The nanobody covered a surface of UPF0250 protein HMPREF9465_00657, from Betaproteobacteria, that ran across several strands, a helical face and neighbouring loops. Nothing was measured at the bench: every structure and outcome here was computed.

Target sequence: MNDNSKPQPDDLTPVMVFPMLNFPIKIMGLNQPEFPVAISELASGHFADFDKGTMTTALSKTGKYLALSIMVNAQSQEQLDNFYRALTAHPMVKVAL

Starting nanobody: QVQLQESGGGLVQAGGSLRLSCAAAGRTFIIDDVGWFRQAPGKEREFVGTMDVDPGLTYYADSVKGRFIISRDNAKNTVYLQMNSLKPEDTAVYYCAAALTDRDTDEEEFYWGQGTQVTVSS

Folding the sequences together gives this model.
């Protein structure tokens, strides 16, 4: 299997291999028109080939929150780490998964 | 109302291991996607790792890669964070967040847990 830096010892769990094409990310925030725009712009800044057409939206039951789903092509650990760091710090983002 | 609850935090020596649990409240919920996050005193919240449960795709922050492992139980209502080779810099409050699907309605909602403290002593 893998050395001490590996994520799993004997593997039924997928290892992280880059590039990760069509990597799905779910992002939830308050339902406001600026939110999908801000996330789309953020994703475009991190992934040069980001396709805004991959974004889908769903309202929470109460309509208070908006869940966004996007697909990104992550070329490296650093690129995806940077994007998750940006999402986690973003004032409009309640959770990114 | 709390829909997601972390447990398993505590005090552990550097080099040790700890397993955190994140359980969905209510027997109709399935955890579809989970993320683990942490926040150390005086620092911003930090992404730790995610699991997209179908098909089991995982991603880990570089700082924990190879040491932390996310898994899910067979009932799909509890996920785990196995933390090995712990370092003092892993000291933080750990949070899970998850997309839960209600299998009776097929509706998906996002929830945060309330956090569990992990302290790694040198």

Numbering ran sequentially along each chain, without an antibody scheme. At the start, the binder's CDR2 and framework lay against target helix residues including L80, D81 and Y84. CDR1 and CDR3 met the strands around target K26, V95 and L97, and CDR3 also reached the loop at target S60 and K61. All mutations were in the binder.

Round 1 made D33N in CDR1, where the aspartate lay against target K26 and L97 and formed a salt bridge with the lysine. Given D33N, binding was expected to improve, and the variant became the current lead. N33 touched both residues and hydrogen-bonded to K26. A neutral amide may have been cheaper to bury beside a leucine, especially as binder E108 already offered the lysine a countercharge.

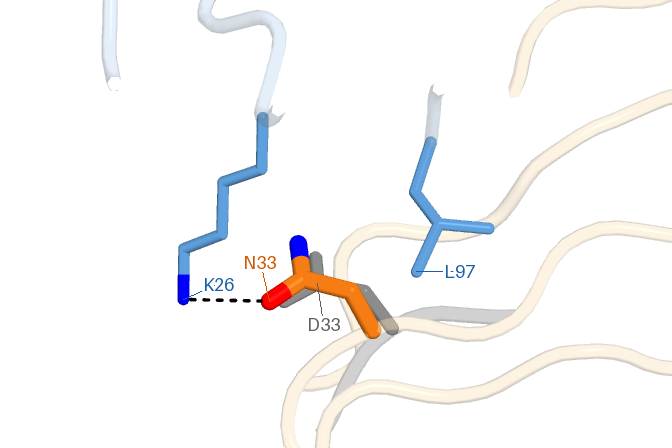
D33N beside target K26 and L97, with the old side chain gray, the new one orange and target residues blue. These views use one predicted model apiece and draw its polar contacts as dashes; the text follows the consensus of the predictions, so the two can differ.

Round 2 paired G35S in CDR1 with A97S in CDR3. Both original residues grazed target L97, and the alanine also grazed V95. As a result of the pair, predicted affinity was neither clearly gained nor lost, and the lead stayed. S35 met target L97 and hydrogen-bonded to the A96 backbone, while S97 rested on target V95. Binder W112 lost its hydrogen bond to the target K94 backbone, so gains and losses may have cancelled.

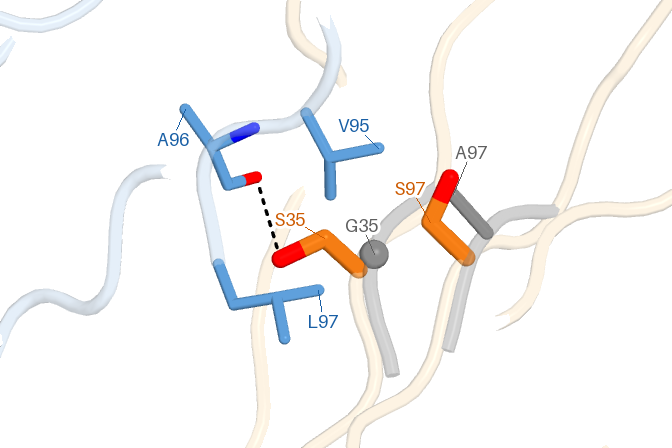
G35S and A97S with target V95, A96 and L97.

Round 3 combined Y59V in CDR2 with A97W. The tyrosine lay among target M16, F23, L80 and Y84 and hydrogen-bonded to D81, whereas the alanine only skimmed target V95 and L97. The predicted consequence for complex formation was a large loss, and both were discarded. No reliable pose emerged. Removing the ring or crowding the strand with tryptophan could each have been responsible.

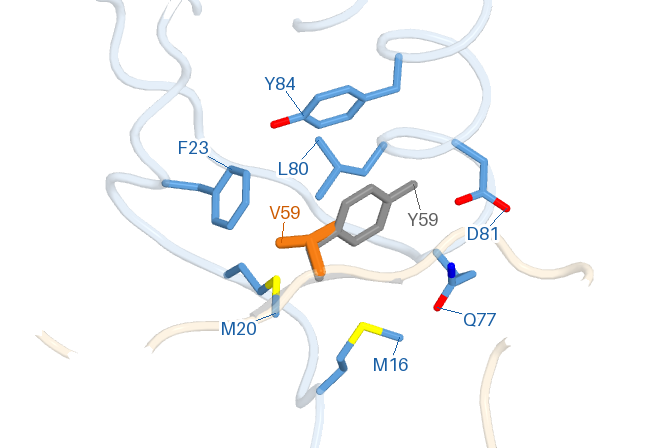
Y59V laid onto the earlier pose, with target M16, F23, L80, D81 and Y84.

Round 4 made N33V together with L57F and T58G in CDR2. N33 had contacted target K26 and L97, L57 had covered target F23 and P24, and T58 had brushed the loop around target M16. Against the current lead, the variant's modelled binding was judged far worse, and it was dropped. V33 could not hydrogen-bond to the lysine, F57 found no lasting contact, and G58 merely grazed target M16. Glycine might also have loosened CDR2, but the causes could not be separated.

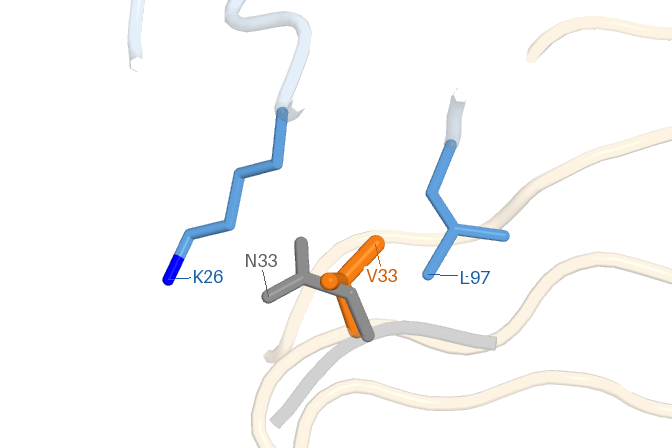
N33V with target K26 and L97.

Round 5 tested Y59L alone, replacing the ring that joined target M16 and F23 to the helix at L80, D81 and Y84. Due to Y59L, the computed interaction was severely undermined, so tyrosine stayed. Leucine reached only target L80 and Y84, the hydrogen bonds to D81 disappeared, and binder L57, Y60 and D62 each lost contact as well. Hydrophobicity alone seemed insufficient at a site that suited tyrosine's length, flat ring and polar tip.

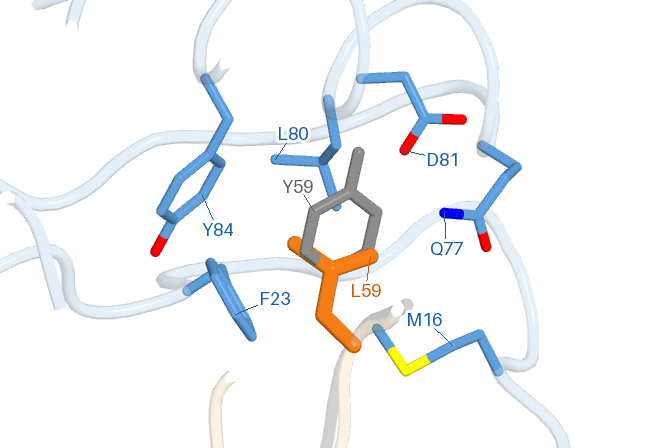
Y59L among target M16, F23, Q77, L80, D81 and Y84.

Round 6 brought together N33S, G35H and Y59F. N33 had hydrogen-bonded to target K26, G35 had sat just within reach of target L97, and Y59 had bonded to target D81. Given these mutations, binding was expected to be greatly diminished, and none was kept. The binder could not be placed with confidence. Loss of the tyrosine hydroxyl was a possible cause, as were the shorter serine and the bulky histidine.

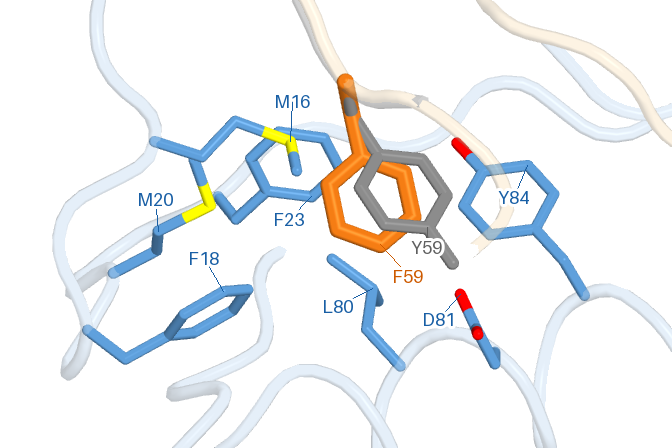
Y59F laid onto the earlier pose, near target M16, F23, L80, D81 and Y84.

Round 7 made N33W, replacing the amide that touched target L97 and hydrogen-bonded to K26. As a result, much predicted affinity was lost, and asparagine was retained. W33 touched both residues and also reached target P24, but made no hydrogen bond. Extra contact did not help, suggesting that this spot preferred a compact polar group.

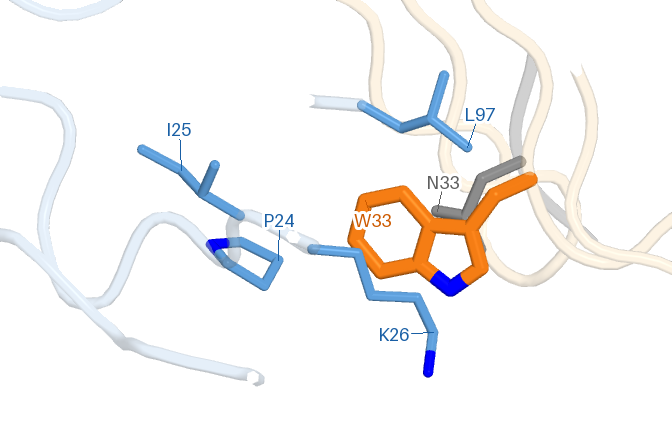
N33W with target P24, I25, K26 and L97.

Round 8 made F110N in CDR3, where the ring had rested on target K26, M28, A67, V95 and L97. For complex formation, the computed consequence was a large loss, and the lead was unchanged. N110 held no stable contact, the pose shifted, and binder N33 parted from target K26. New contacts from binder D106 and Y111 apparently could not replace a ring covering the hydrophobic strand surface.

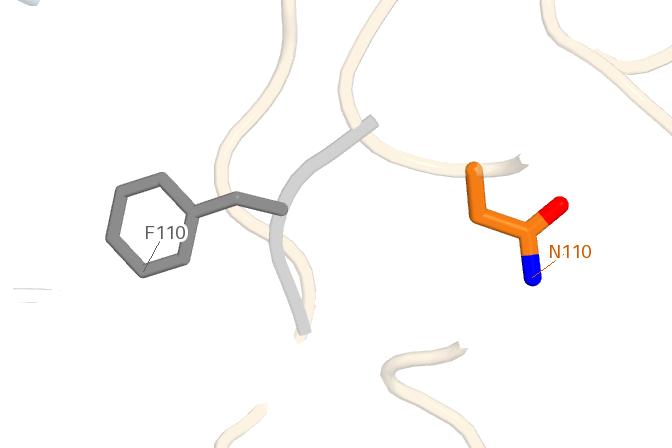
F110N, with the old binder laid onto the new pose.

Round 9 made A99I and E109D in CDR3. A99 had scarcely reached target K26 and L97, while E109 touched target S60 and hydrogen-bonded to the K61 backbone. Compared with the current lead, the variant's predicted binding was judged better, and both mutations joined D33N. I99 nestled against target K26, M28, V95 and L97, and D109 kept the loop contacts. Binder N33 lost its hydrogen bond to K26, and F110 left target K26 and A67. Filling space over the strands was the likelier benefit, although neither mutation was made alone.

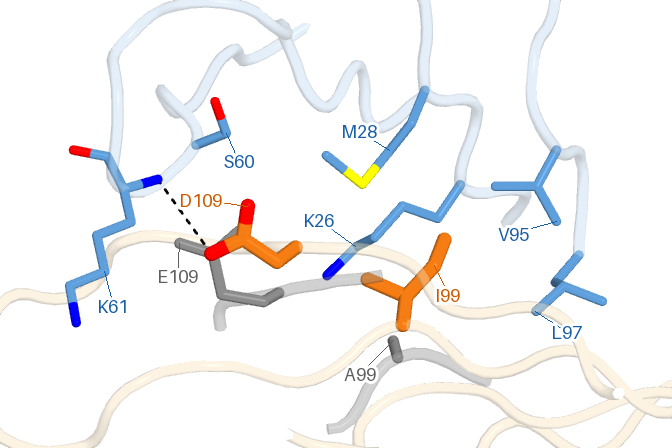
A99I and E109D with target K26, M28, S60, K61, V95 and L97.

Round 10 made N33V and G35D in CDR1, where N33 now leaned on target L97 and G35 lightly touched it. Due to the pair, the modelled interaction was badly undermined, and neither was adopted. There was no dependable pose to inspect. Burying a carboxylate near the leucine could have been costly, though valine might have contributed too.

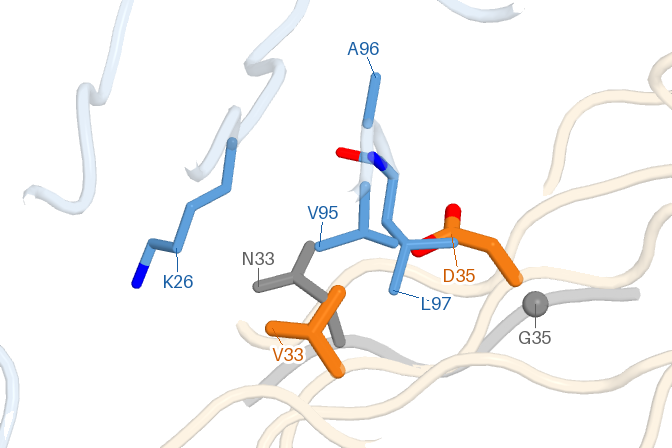
N33V and G35D laid onto the earlier pose, with target K26, V95, A96 and L97.

Round 11 combined G56R in CDR2 with D109N and F110Y. G56 had no regular partner, D109 held target S60 and K61, and F110 covered target M28, Y65, K94 and V95. Given these changes, binding was expected to diminish, and the lead stood. R56 reached target Q8 and P9, and Y110 kept the ring's partners, but N109 lost the backbone hydrogen bond. A looser hold on that loop was one plausible explanation.

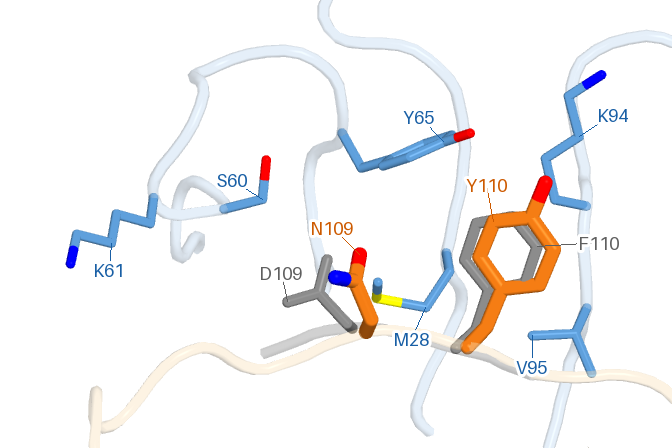
F110Y and D109N with target M28, S60, K61, Y65, K94 and V95.

Round 12 made I99T, at the isoleucine lying on target K26, M28, V95 and L97. As a result, predicted affinity was lost, so isoleucine remained. T99 only brushed target K26, M28 and L97, and binder E107 and E108 also lost some packing. The smaller, more polar side chain probably underfilled the patch, supporting a role for isoleucine in round 9.

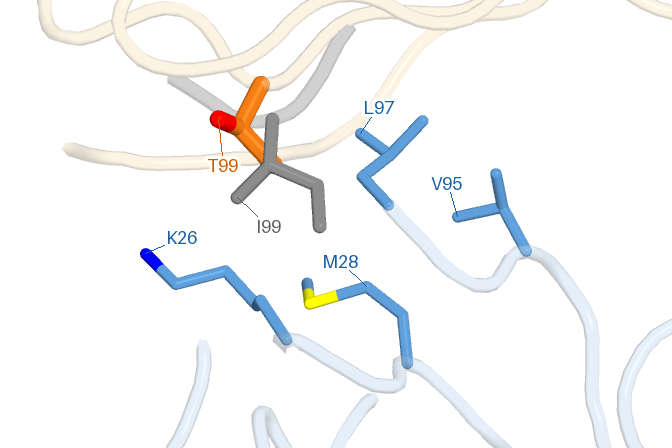
I99T with target K26, M28, V95 and L97.

Round 13 joined Y59F to A98N and F110Y in CDR3. Y59 had hydrogen-bonded to target Q77 and D81, A98 had grazed target L97, and F110 had covered the patch around target M28 and V95. The predicted effect on complex formation was a large loss, and all were set aside. The pose was too uncertain to read. As in round 6, the missing hydroxyl at position 59 was a suspect, but accompanying mutations prevented a firm assignment.

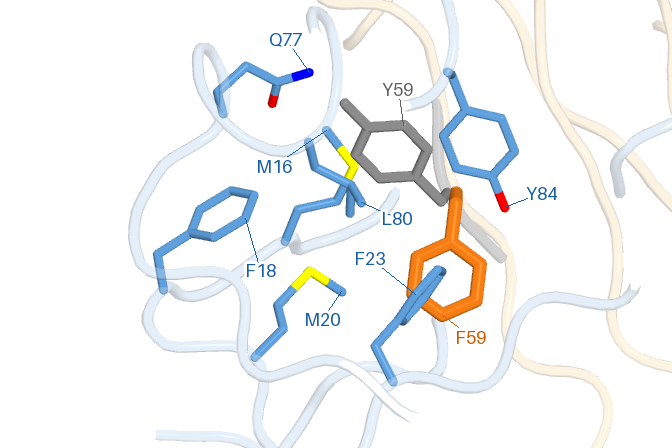
Y59F laid onto the earlier pose, near target M16, F23, Q77, L80 and Y84.

Round 14 made T58L and Y59D in CDR2 and E107D in CDR3. T58 had skimmed target P14 and M20, Y59 had filled the site between target F23 and Y84, and E107 had touched target S60 and K61. Set against the current lead, modelled binding was judged far worse, and the variant was dropped. No trustworthy pose resulted. A short, charged aspartate seemed ill suited to a largely hydrophobic site beside target D81, though it was not tested alone.

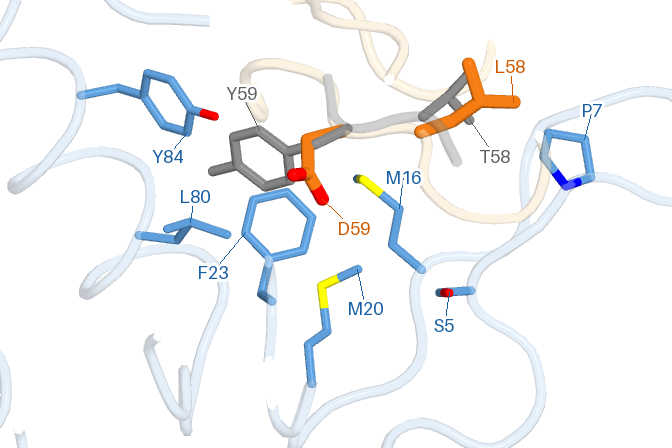
Y59D and T58L laid onto the earlier pose, with target M16, M20, F23, L80 and Y84.

Round 15 made D52N and L57R in CDR2 and D106G in CDR3. D52 had grazed target P24, L57 had rested on target F23 and P24, and D106 had brushed target A58. Due to these mutations, the predicted interaction was reinforced, and all three entered the current lead. N52 settled against P24, R57 retained F23, and G106 stayed marginal. Removing two acids and adding a base may have improved the electrostatics, but the small contact changes did not explain the gain.

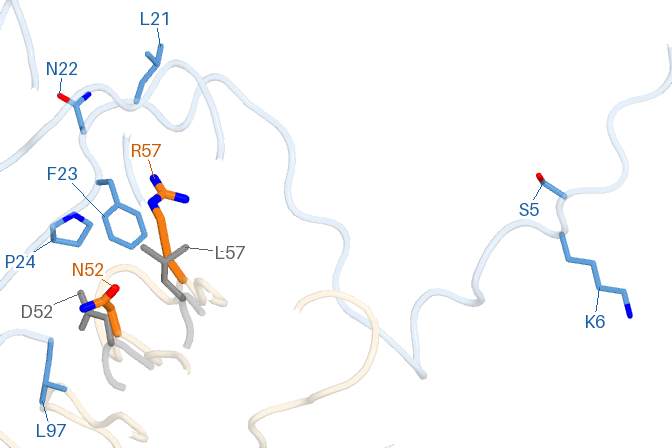
L57R and D52N near target L21, N22, F23, P24 and L97.

Round 16 paired I99L with D109I. I99 had spanned target K26, M28, V95 and L97, and D109 had held target S60 and K61. Given this pair, binding was expected to be sharply diminished, and neither was kept. L99 touched only K26, and I109 had no persistent partner. Leucine's different branching may have fitted poorly, while isoleucine's side chain could not hydrogen-bond to the loop.

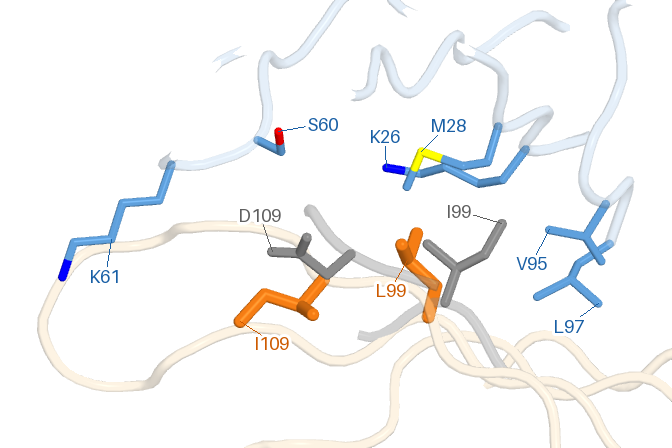
I99L and D109I with target K26, M28, S60, K61, V95 and L97.

The best design overall came from round 15 and carried D33N, D52N, L57R, A99I, D106G and E109D. Its interface was confidently modelled, and its predicted binding was far better than that of the starting nanobody.

Final sequence: QVQLQESGGGLVQAGGSLRLSCAAAGRTFIIDNVGWFRQAPGKEREFVGTMNVDPGRTYYADSVKGRFIISRDNAKNTVYLQMNSLKPEDTAVYYCAAILTDRDTGEEDFYWGQGTQVTVSS

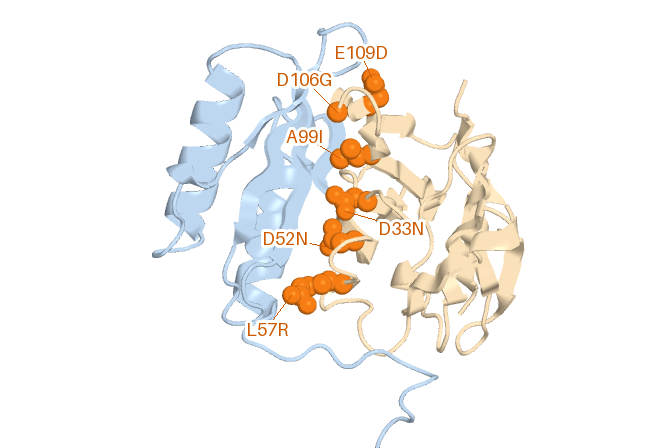
The final complex, with the target pale blue, the binder pale orange and side chains that differ from the start as orange spheres.

The predictions favored a binder anchored on both the helix and the strands. Binder position 59 was best as tyrosine, packing among target M16, F23, L80 and Y84 while hydrogen-bonding to Q77 and D81. Over target M28 and V95, they favored isoleucine at binder position 99 and phenylalanine at 110. Around these anchors, the preferred design had a compact neutral amide at 33 beside target K26, and an acidic residue at 109 bonded to the target K61 backbone. Binder N52, R57 and G106 were supported only as a set. The changes to avoid were replacing Y59, putting small polar residues at 99 or 110, and placing tryptophan at 33, with less certain evidence against bulk or charge at 35.